The target is an oxidoreductase-family protein with an NAD-binding Rossmann fold, from Alkalibacterium; the sequence may be a single domain of it. Its site is a largely hydrophobic surface of strands, bordered by helices and loops. The binder is a 67-residue helical miniprotein.

Target sequence: MCKIKWAIIGSGDAAHQFASQFEDAHAELTGVASTTLQKAFEFSTRFNIKKAYGTYEELAIDPEIDILYIAPTNHSHYTNMLMALNAGKHVFYENSIALNNQQLDEVLTLAQKKNLLVAETMTIHDLLLYKDLTEETETGQDGDHSKALAYEINSITHTLLTEKDFTSRCHHRSQ

Starting binder: SILDAVRELKRAAEAKGEPRFRDPERDAEAMEREVLGMSEEERARNSMRLKISIFTFKVRFFDKVNQ

Folding the sequences together gives this model.
């Protein structure tokens, strides 16, 4: 079984809460980066994380990592998100400091071009529990959950079908 | 092509020895049912864990959709 490898950019309070709630059978928390190696090492020891980096850039280029969680830091979210995307990493980010519209457009355009997923913590929270009413036909009264799931699947499928890399996968999986 | 991708998804689901099981859309529905089985208080306490699971699923689906 091939686990999705997550790593954390930042070691503050939001990063601590993220790590403390990190639990999923298909995911592993593999790395953490802070502004110094000492801070990253202390964080890694507390949460049993196997890799600690004293710069964000060293973590971002680690080929083992699939997803970067970007916590609030004293550096720009915009800079950290571009760094992550340019290194080929999916991005999950804390929106404690808002990107302006131009910065957000640039980030999302780059993610689409590189075939990477980006989600903000508040937005993804709503995806399973949020009623999407883009198509509501009154005749399908109990169809709201099915419509929301179909919309989410169609969004994922559309992304995969417009990007040619969706057939890449962990090679040691059989099924 | 879009048709090829749809065919691959259906073929993968059937090839796993689960031909009566749903395609990948049904996997998303199963995840939603699990979350809906939680109370509002349980969902609030598990908010970040659930977000981690949802995004992990999207990346798994994105990176590991059938060959």
């Amino acid at each position: 079984m091939c686990k999705i490898k997550w790593a954390i950019i930042g070691s503050g309070d939001a990063a601590h809460q993220f790590a403390s709630q990190f639990e999923d059978a298909h995911a592993e928390l593999t790395g953490v980066a802070s502004t110094t190696l000492q801070k990253a090492f202390e964080f890694s020891t507390r949460f049993n994380i196997k890799k600690a980096y004293g710069t964000y850039e060293e973590l971002a280029i680690d080929p083992e990592i699939d997803i970067l969680y970007i916590a609030p830091t004293n550096h720009s979210h915009y800079t950290n998100m571009l760094m992550a995307l340019n290194a080929g990493k999916h991005v999950f980010y804390e929106n404690s400091i808002a990107l302006n519209n131009q910065q957000l457009d640039e980030v999302l355009t780059l993610a689409q071009k590189k075939n990477l997923l980006v989600a903000e913590t508040m937005t993804i929270h709503d995806l399973l529990l949020y009623k999407d009413l883009t198509e509501e036909t009154e005749t399908g009264q109990d169809g709201d959950h099915s419509k929301a799931l179909a919309y989410e699947i169609n969004s994922i499928t559309h992304t995969l079908l417009t990007e040619k890399d969706f057939t890449s996968r962990c090679h040691h999986r059989s099924q | 092509s879009i048709l090829d991708a749809v065919r691959e998804l259906k073929r993968a689901a059937e090839a796993k020895g689960e031909p009566r099981f749903r395609d990948p859309e049904r996997d998303a529905e199963a995840m939603e049912r699990e979350v809906l089985g939680m109370s509002e208080e349980e969902r609030a306490r598990n908010s970040m864990r659930l977000k981690i699971s949802i995004f992990t699923f999207k990346v798994r689906f994105f990176d590991k959709v059938n060959q």

Every structure and every shift in binding here is computed, not measured. Each round alters the template, meaning the best design so far. At the start, the binder's third helix lies across the target's strands, while its second touches the target's Leu129, His145 and Leu149.

## Round 1

Glutamine in place of Phe62 with glutamate in place of Asp63 is a predicted regression from the template. On helix 3, Gln62 trades the ring's packing on target His90 and Asn115 for a hydrogen bond to the Asn115 backbone. Glu63 loses aspartate's hydrogen bond to His90 and stays near the target's like-charged Asp66. The binder docks differently, and either change could be responsible.

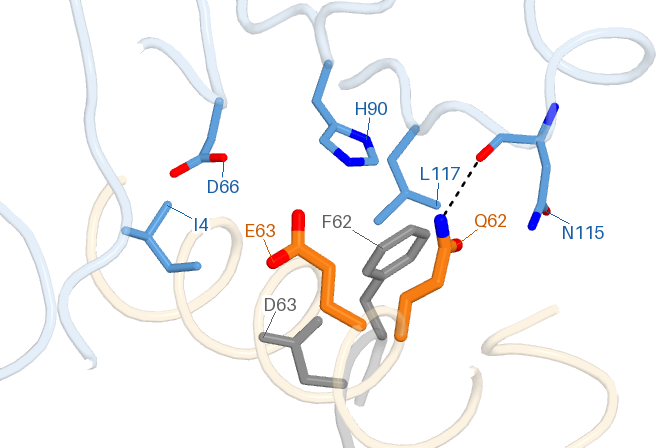
Gln62 and Glu63 near target Asp66, His90 and Asn115, with old side chains gray, new ones orange and target residues blue. In every panel, a dashed line is a polar contact in that particular model; the text follows the consensus of the predictions, so the two can differ.

## Round 2

The variant with aspartate in place of Glu29 is predicted to bind less tightly than the template. This helix 2 glutamate only grazes target Ser146, and the shorter aspartate makes no lasting contact. So faint a contact hardly explains the different pose that follows.

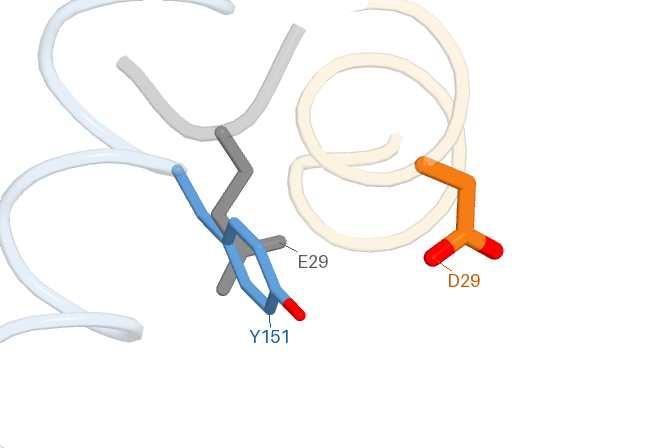
Aspartate in place of Glu29, with target Tyr151.

## Round 3

Threonine in place of Val35 and tyrosine in place of Leu36 shift predicted binding very unfavorably. The original helix 2 residues rest on target Leu129 and His145, respectively, while the variant has no reliable placement. Added polarity or bulk may spoil this hydrophobic contact.

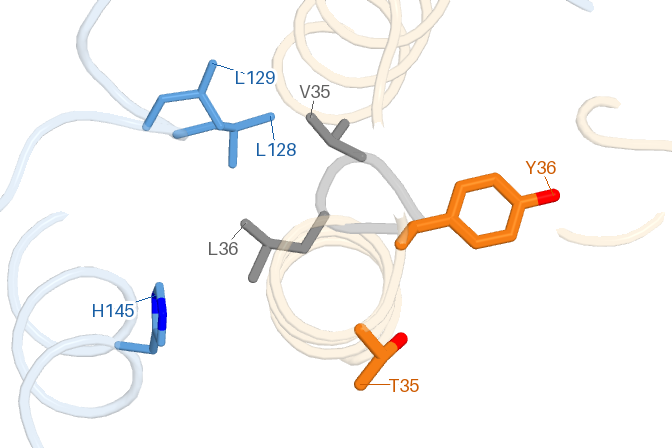
Thr35 and Tyr36 overlaid beside target Leu128, Leu129 and His145.

## Round 4

If asparagine goes in place of Ala28, binding is expected to weaken. Ala28, on helix 2, brushes target Leu149; the larger, polar asparagine finds no steady partner, and the binder sits differently. Asparagine's poorer fit to helices may contribute.

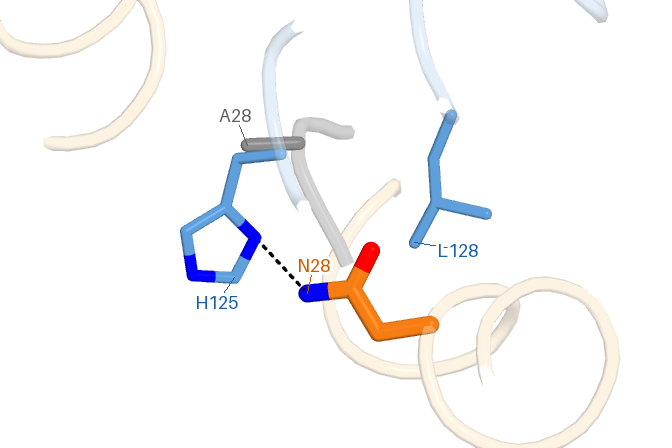
Asparagine in place of Ala28, with target His125 and Leu128.

## Round 5

Glutamate in place of Asp23 with glutamine in place of Phe62 is a large predicted improvement. On helix 2, Glu23 just reaches target Met1 and His26, where aspartate had no steady contact. Gln62 again bonds to the target's Asn115 backbone and keeps the packing on Leu117, and the pose shifts. The contrast with round 1 suggests that glutamine's value depends on the accompanying change. Both changes enter the template.

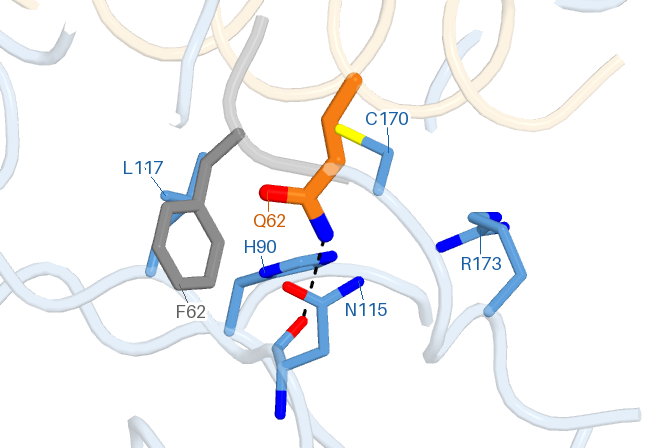
Glutamine in place of Phe62, with target His90, Asn115 and Leu117.

## Round 6

With glutamate in place of Lys16 and alanine in place of Ser47, the complex is predicted to be tighter than the template's. Position 16, on helix 1, has no regular target contact either way, and Ala47, on helix 3, gives up serine's hydrogen bond to target His125. The contacts do not explain the gain, though alanine may steady the helix. Both changes carry forward.

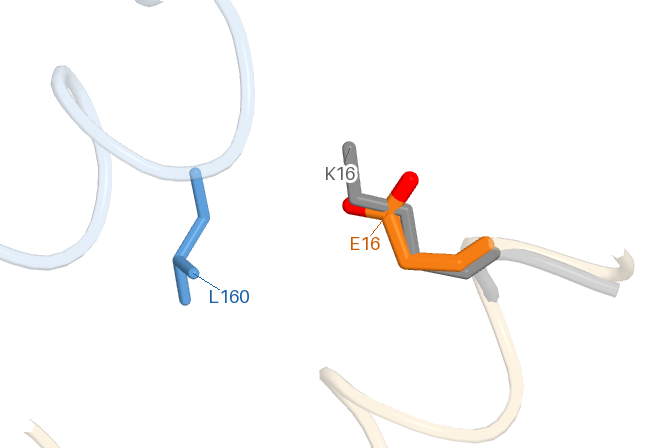
Glutamate in place of Lys16, with target Leu160.

## Round 7

Serine in place of Asp63 sharply worsens modelled binding. In this template Asp63 only skims target Ile4 and Arg169, and serine loses even that. As the pose shifts, binder Met48 and Lys51 gain packing on target Phe92, and binder Ile54 on Ile156, but Lys51 loses its hold on Thr121 and Ile124. That indirect loss may be the real cost.

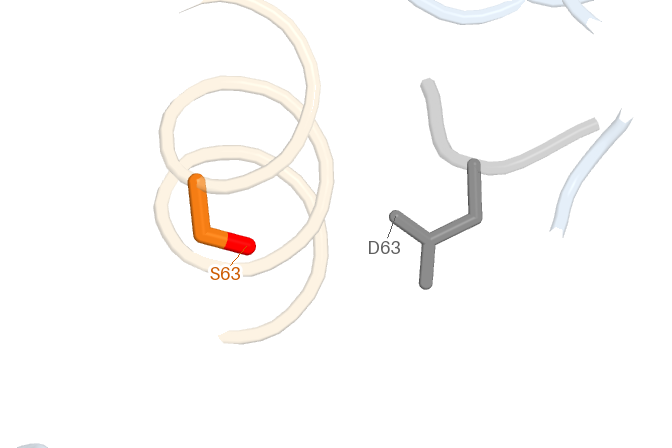
Serine in place of Asp63, with no target residue close enough to draw.

## Round 8

If leucines go in place of Glu8 and Asn66, binding is expected to weaken. Leu8, on helix 1, makes a new contact with target Leu128. At the end of helix 3, Leu66 rests on target Thr159, whereas asparagine lay against Phe166, and binder Val65 gains packing on Thr159 and Glu163. Extra hydrophobic contact at these margins does not appear to pay.

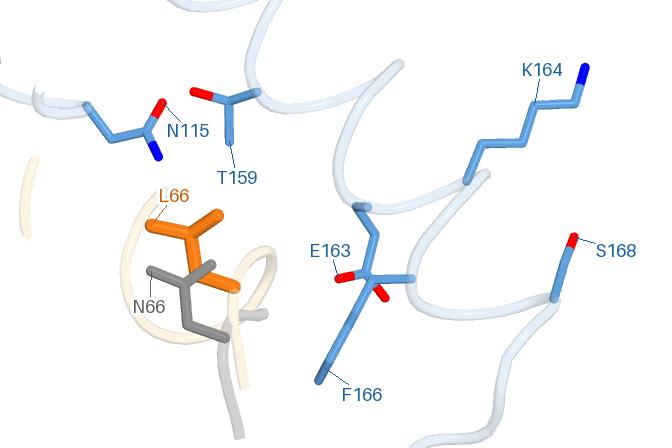
Leucine in place of Asn66, with target Thr159, Glu163 and Phe166.

## Round 9

Leucine in place of Phe55 with isoleucine in place of Asn66 is a large predicted regression. Phe55, midway along helix 3, nestles among target Trp6, Ile67, His90, Val91, Phe92, Leu117 and Ala119, while Asn66 lies against Phe166. The variant cannot be placed with confidence. Leucine probably underfills the ring's pocket, though Ile66 may share the blame.

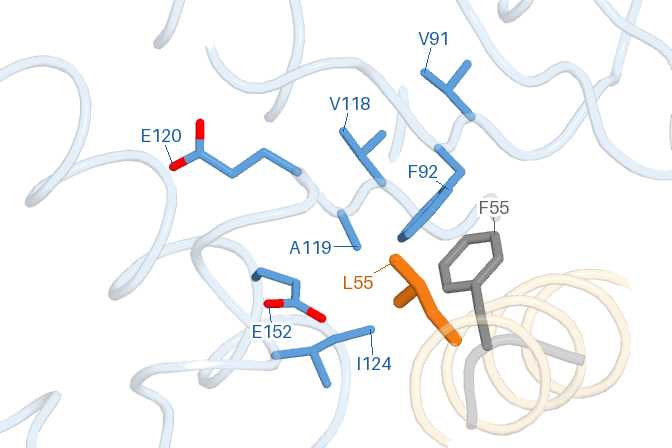
Leucine in place of Phe55, overlaid beside target Val91, Phe92 and Ala119.

## Round 10

The variant with tyrosines in place of Lys58 and Gln62 is predicted to bind far less tightly than the template. On helix 3, Lys58 grazes target Leu117 and Glu152, and Tyr58 does little more with Leu117 and Ile156. Tyr62 loses the Asn115 hydrogen bond and Leu117 packing, merely brushing Leu160 in a shifted pose. Neither ring seems to find a pocket.

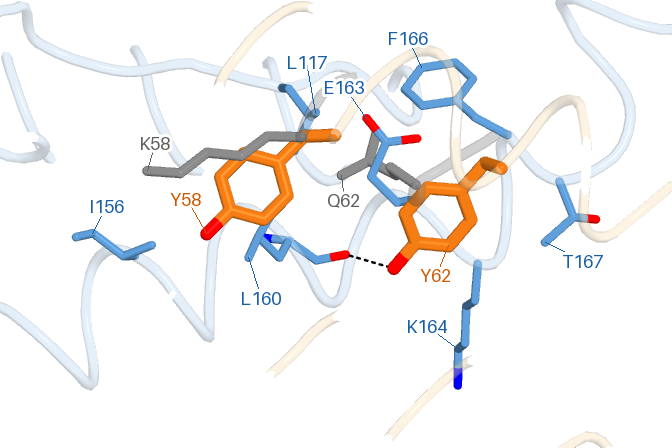
Tyr58 and Tyr62, with target Leu117, Ile156 and Leu160.

## Round 11

Phenylalanine in place of Glu8 and glutamine in place of Val59 shift predicted binding unfavorably. Phe8 gives helix 1 a new contact with target Ile156. On helix 3, Gln59 keeps valine's target neighbors, Ile4, Ile67 and His90, but a polar amide plausibly suits this greasy spot less well. The two effects cannot be separated.

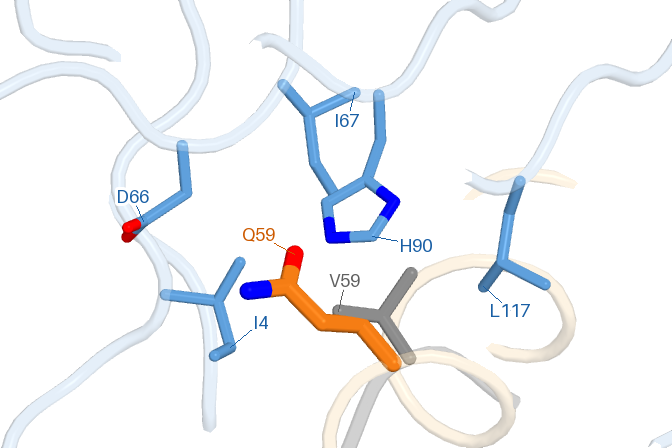
Glutamine in place of Val59, with target Ile4, Ile67 and His90.

## Round 12

If glutamine goes in place of Lys51 and tryptophan in place of Phe61, both on helix 3, binding is expected to weaken greatly. Lys51 bonds to the target's Thr121 backbone and lies along Thr121 and Ile124; Gln51 instead bonds to the Met122 backbone and touches Ile156. Trp61 gains target Leu161, but the pose shifts and binder Ile54 leaves Ile124. As in round 7, losing this loop may be costly.

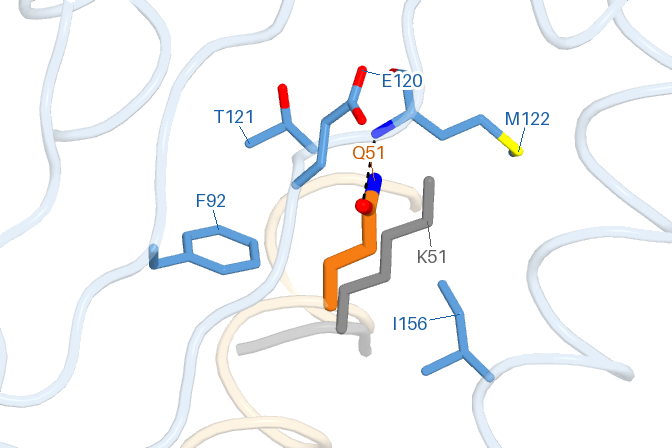
Glutamine in place of Lys51, with target Thr121, Met122 and Ile156.

## Round 13

Histidine in place of Phe55 with leucine in place of Val65 is a steep predicted regression, leaving no dependable pose. Val65, near the end of helix 3, only brushes target Glu163, so the deeply set position 55 is the likelier cause. Histidine keeps a ring, but a smaller, polar one for a hydrophobic pocket.

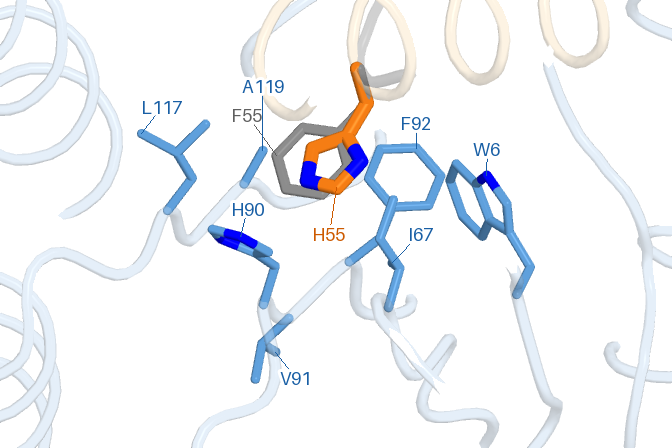
Histidine in place of Phe55, overlaid among target Trp6, Ile67, Phe92 and Leu117.

## Round 14

With tryptophan in place of Ile52 and leucine in place of Thr56, the complex is predicted to be much weaker than the template's. On helix 3, Ile52 fits against target Trp6, Phe18 and Phe22, while Thr56 bonds to Trp6 and packs against Ile4, His26 and Ala27. The binder now docks differently, with Trp52 on Tyr130 and Leu56 on Ile156. The original site probably lacks room for the larger pair.

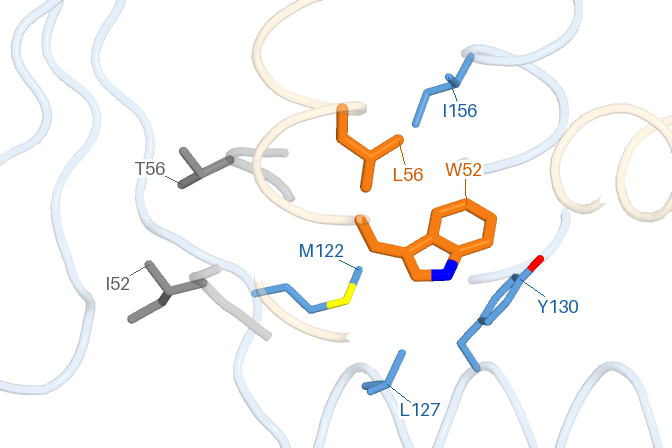
Trp52 and Leu56, with target Tyr130 and Ile156.

## Round 15

Isoleucine in place of Asp4 shifts predicted binding strongly for the worse. Neither residue holds a target contact from this spot early in helix 1, although binder Ile54 loses its packing on target Ile124. The contacts leave so large an effect mostly unexplained.

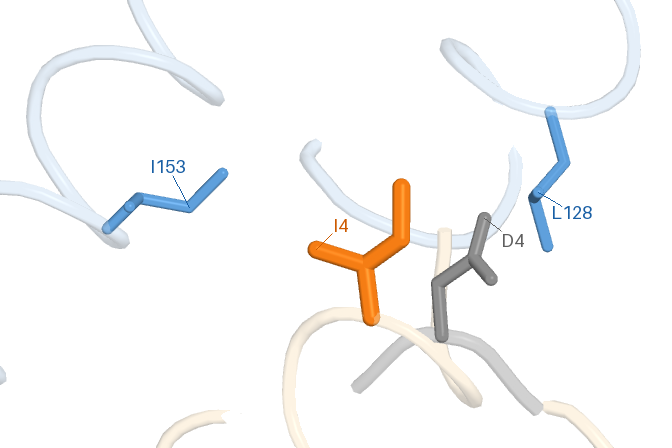
Isoleucine in place of Asp4, with target Leu128 and Ile153.

## Round 16

If asparagine goes in place of Gln62, binding is expected to weaken greatly. Asn62 still touches target Leu117, but the hydrogen bond to the Asn115 backbone disappears and the pose is different. The amide is the same, so glutamine's extra methylene likely supplies the necessary reach.

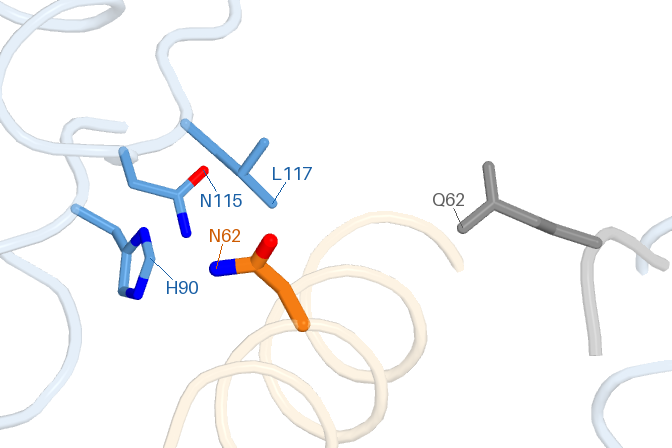
Asparagine in place of Gln62, with target His90, Asn115 and Leu117.

## Round 17

Leucine in place of Pro24 is a predicted improvement on the template. Neither side chain makes steady contact with the target, but the pose shifts. Removing proline's backbone constraint from helix 2 may let the binder settle better. The change is kept.

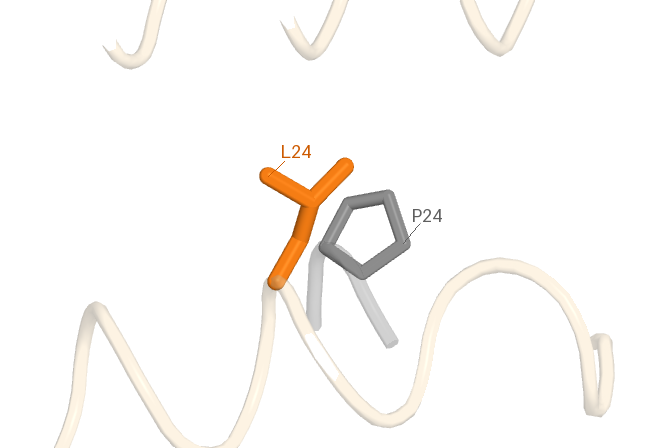
Leucine in place of Pro24, with no target residue close enough to draw.

## What the target wants

The best design carries Glu16, Glu23, Leu24, Ala47 and Gln62. It is predicted to bind far better than the start, with a confidently modelled interface.

Final binder: SILDAVRELKRAAEAEGEPRFRELERDAEAMEREVLGMSEEERARNAMRLKISIFTFKVRFQDKVNQ

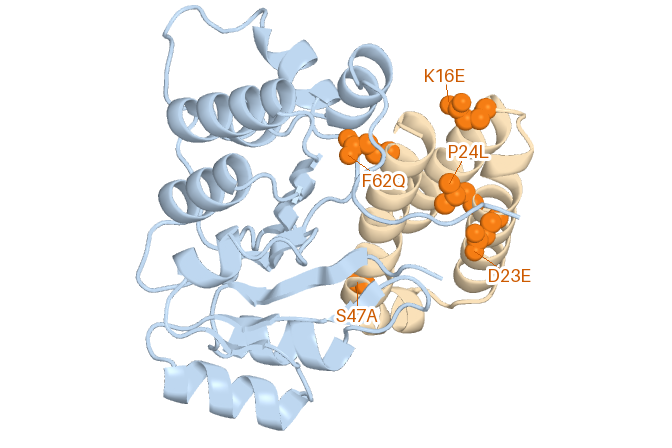
The final complex, target pale blue and binder pale orange, with side chains that differ from the start as orange spheres.

The predictions favor an interface carried by helix 3, though many positions were changed only in pairs. At its center they favor phenylalanine at 55, in the pocket around target Trp6, Ile67 and Phe92, flanked by compact hydrophobic residues at 52 and 59 and a small hydrogen-bonding threonine at 56. Binder Met48 and Ile54 extend the packing to target Phe18 and Ile124. At the edges, long polar side chains reach the target's backbone: Lys51 to Thr121 and Gln62 to Asn115.

The predictions argue against a smaller or polar residue at 55, added bulk at 52 and 56, shortening Gln62, and replacing Asp4 or Asp63 casually. They also give no reward for large hydrophobic residues added at 8 or 66, even when these make new contacts.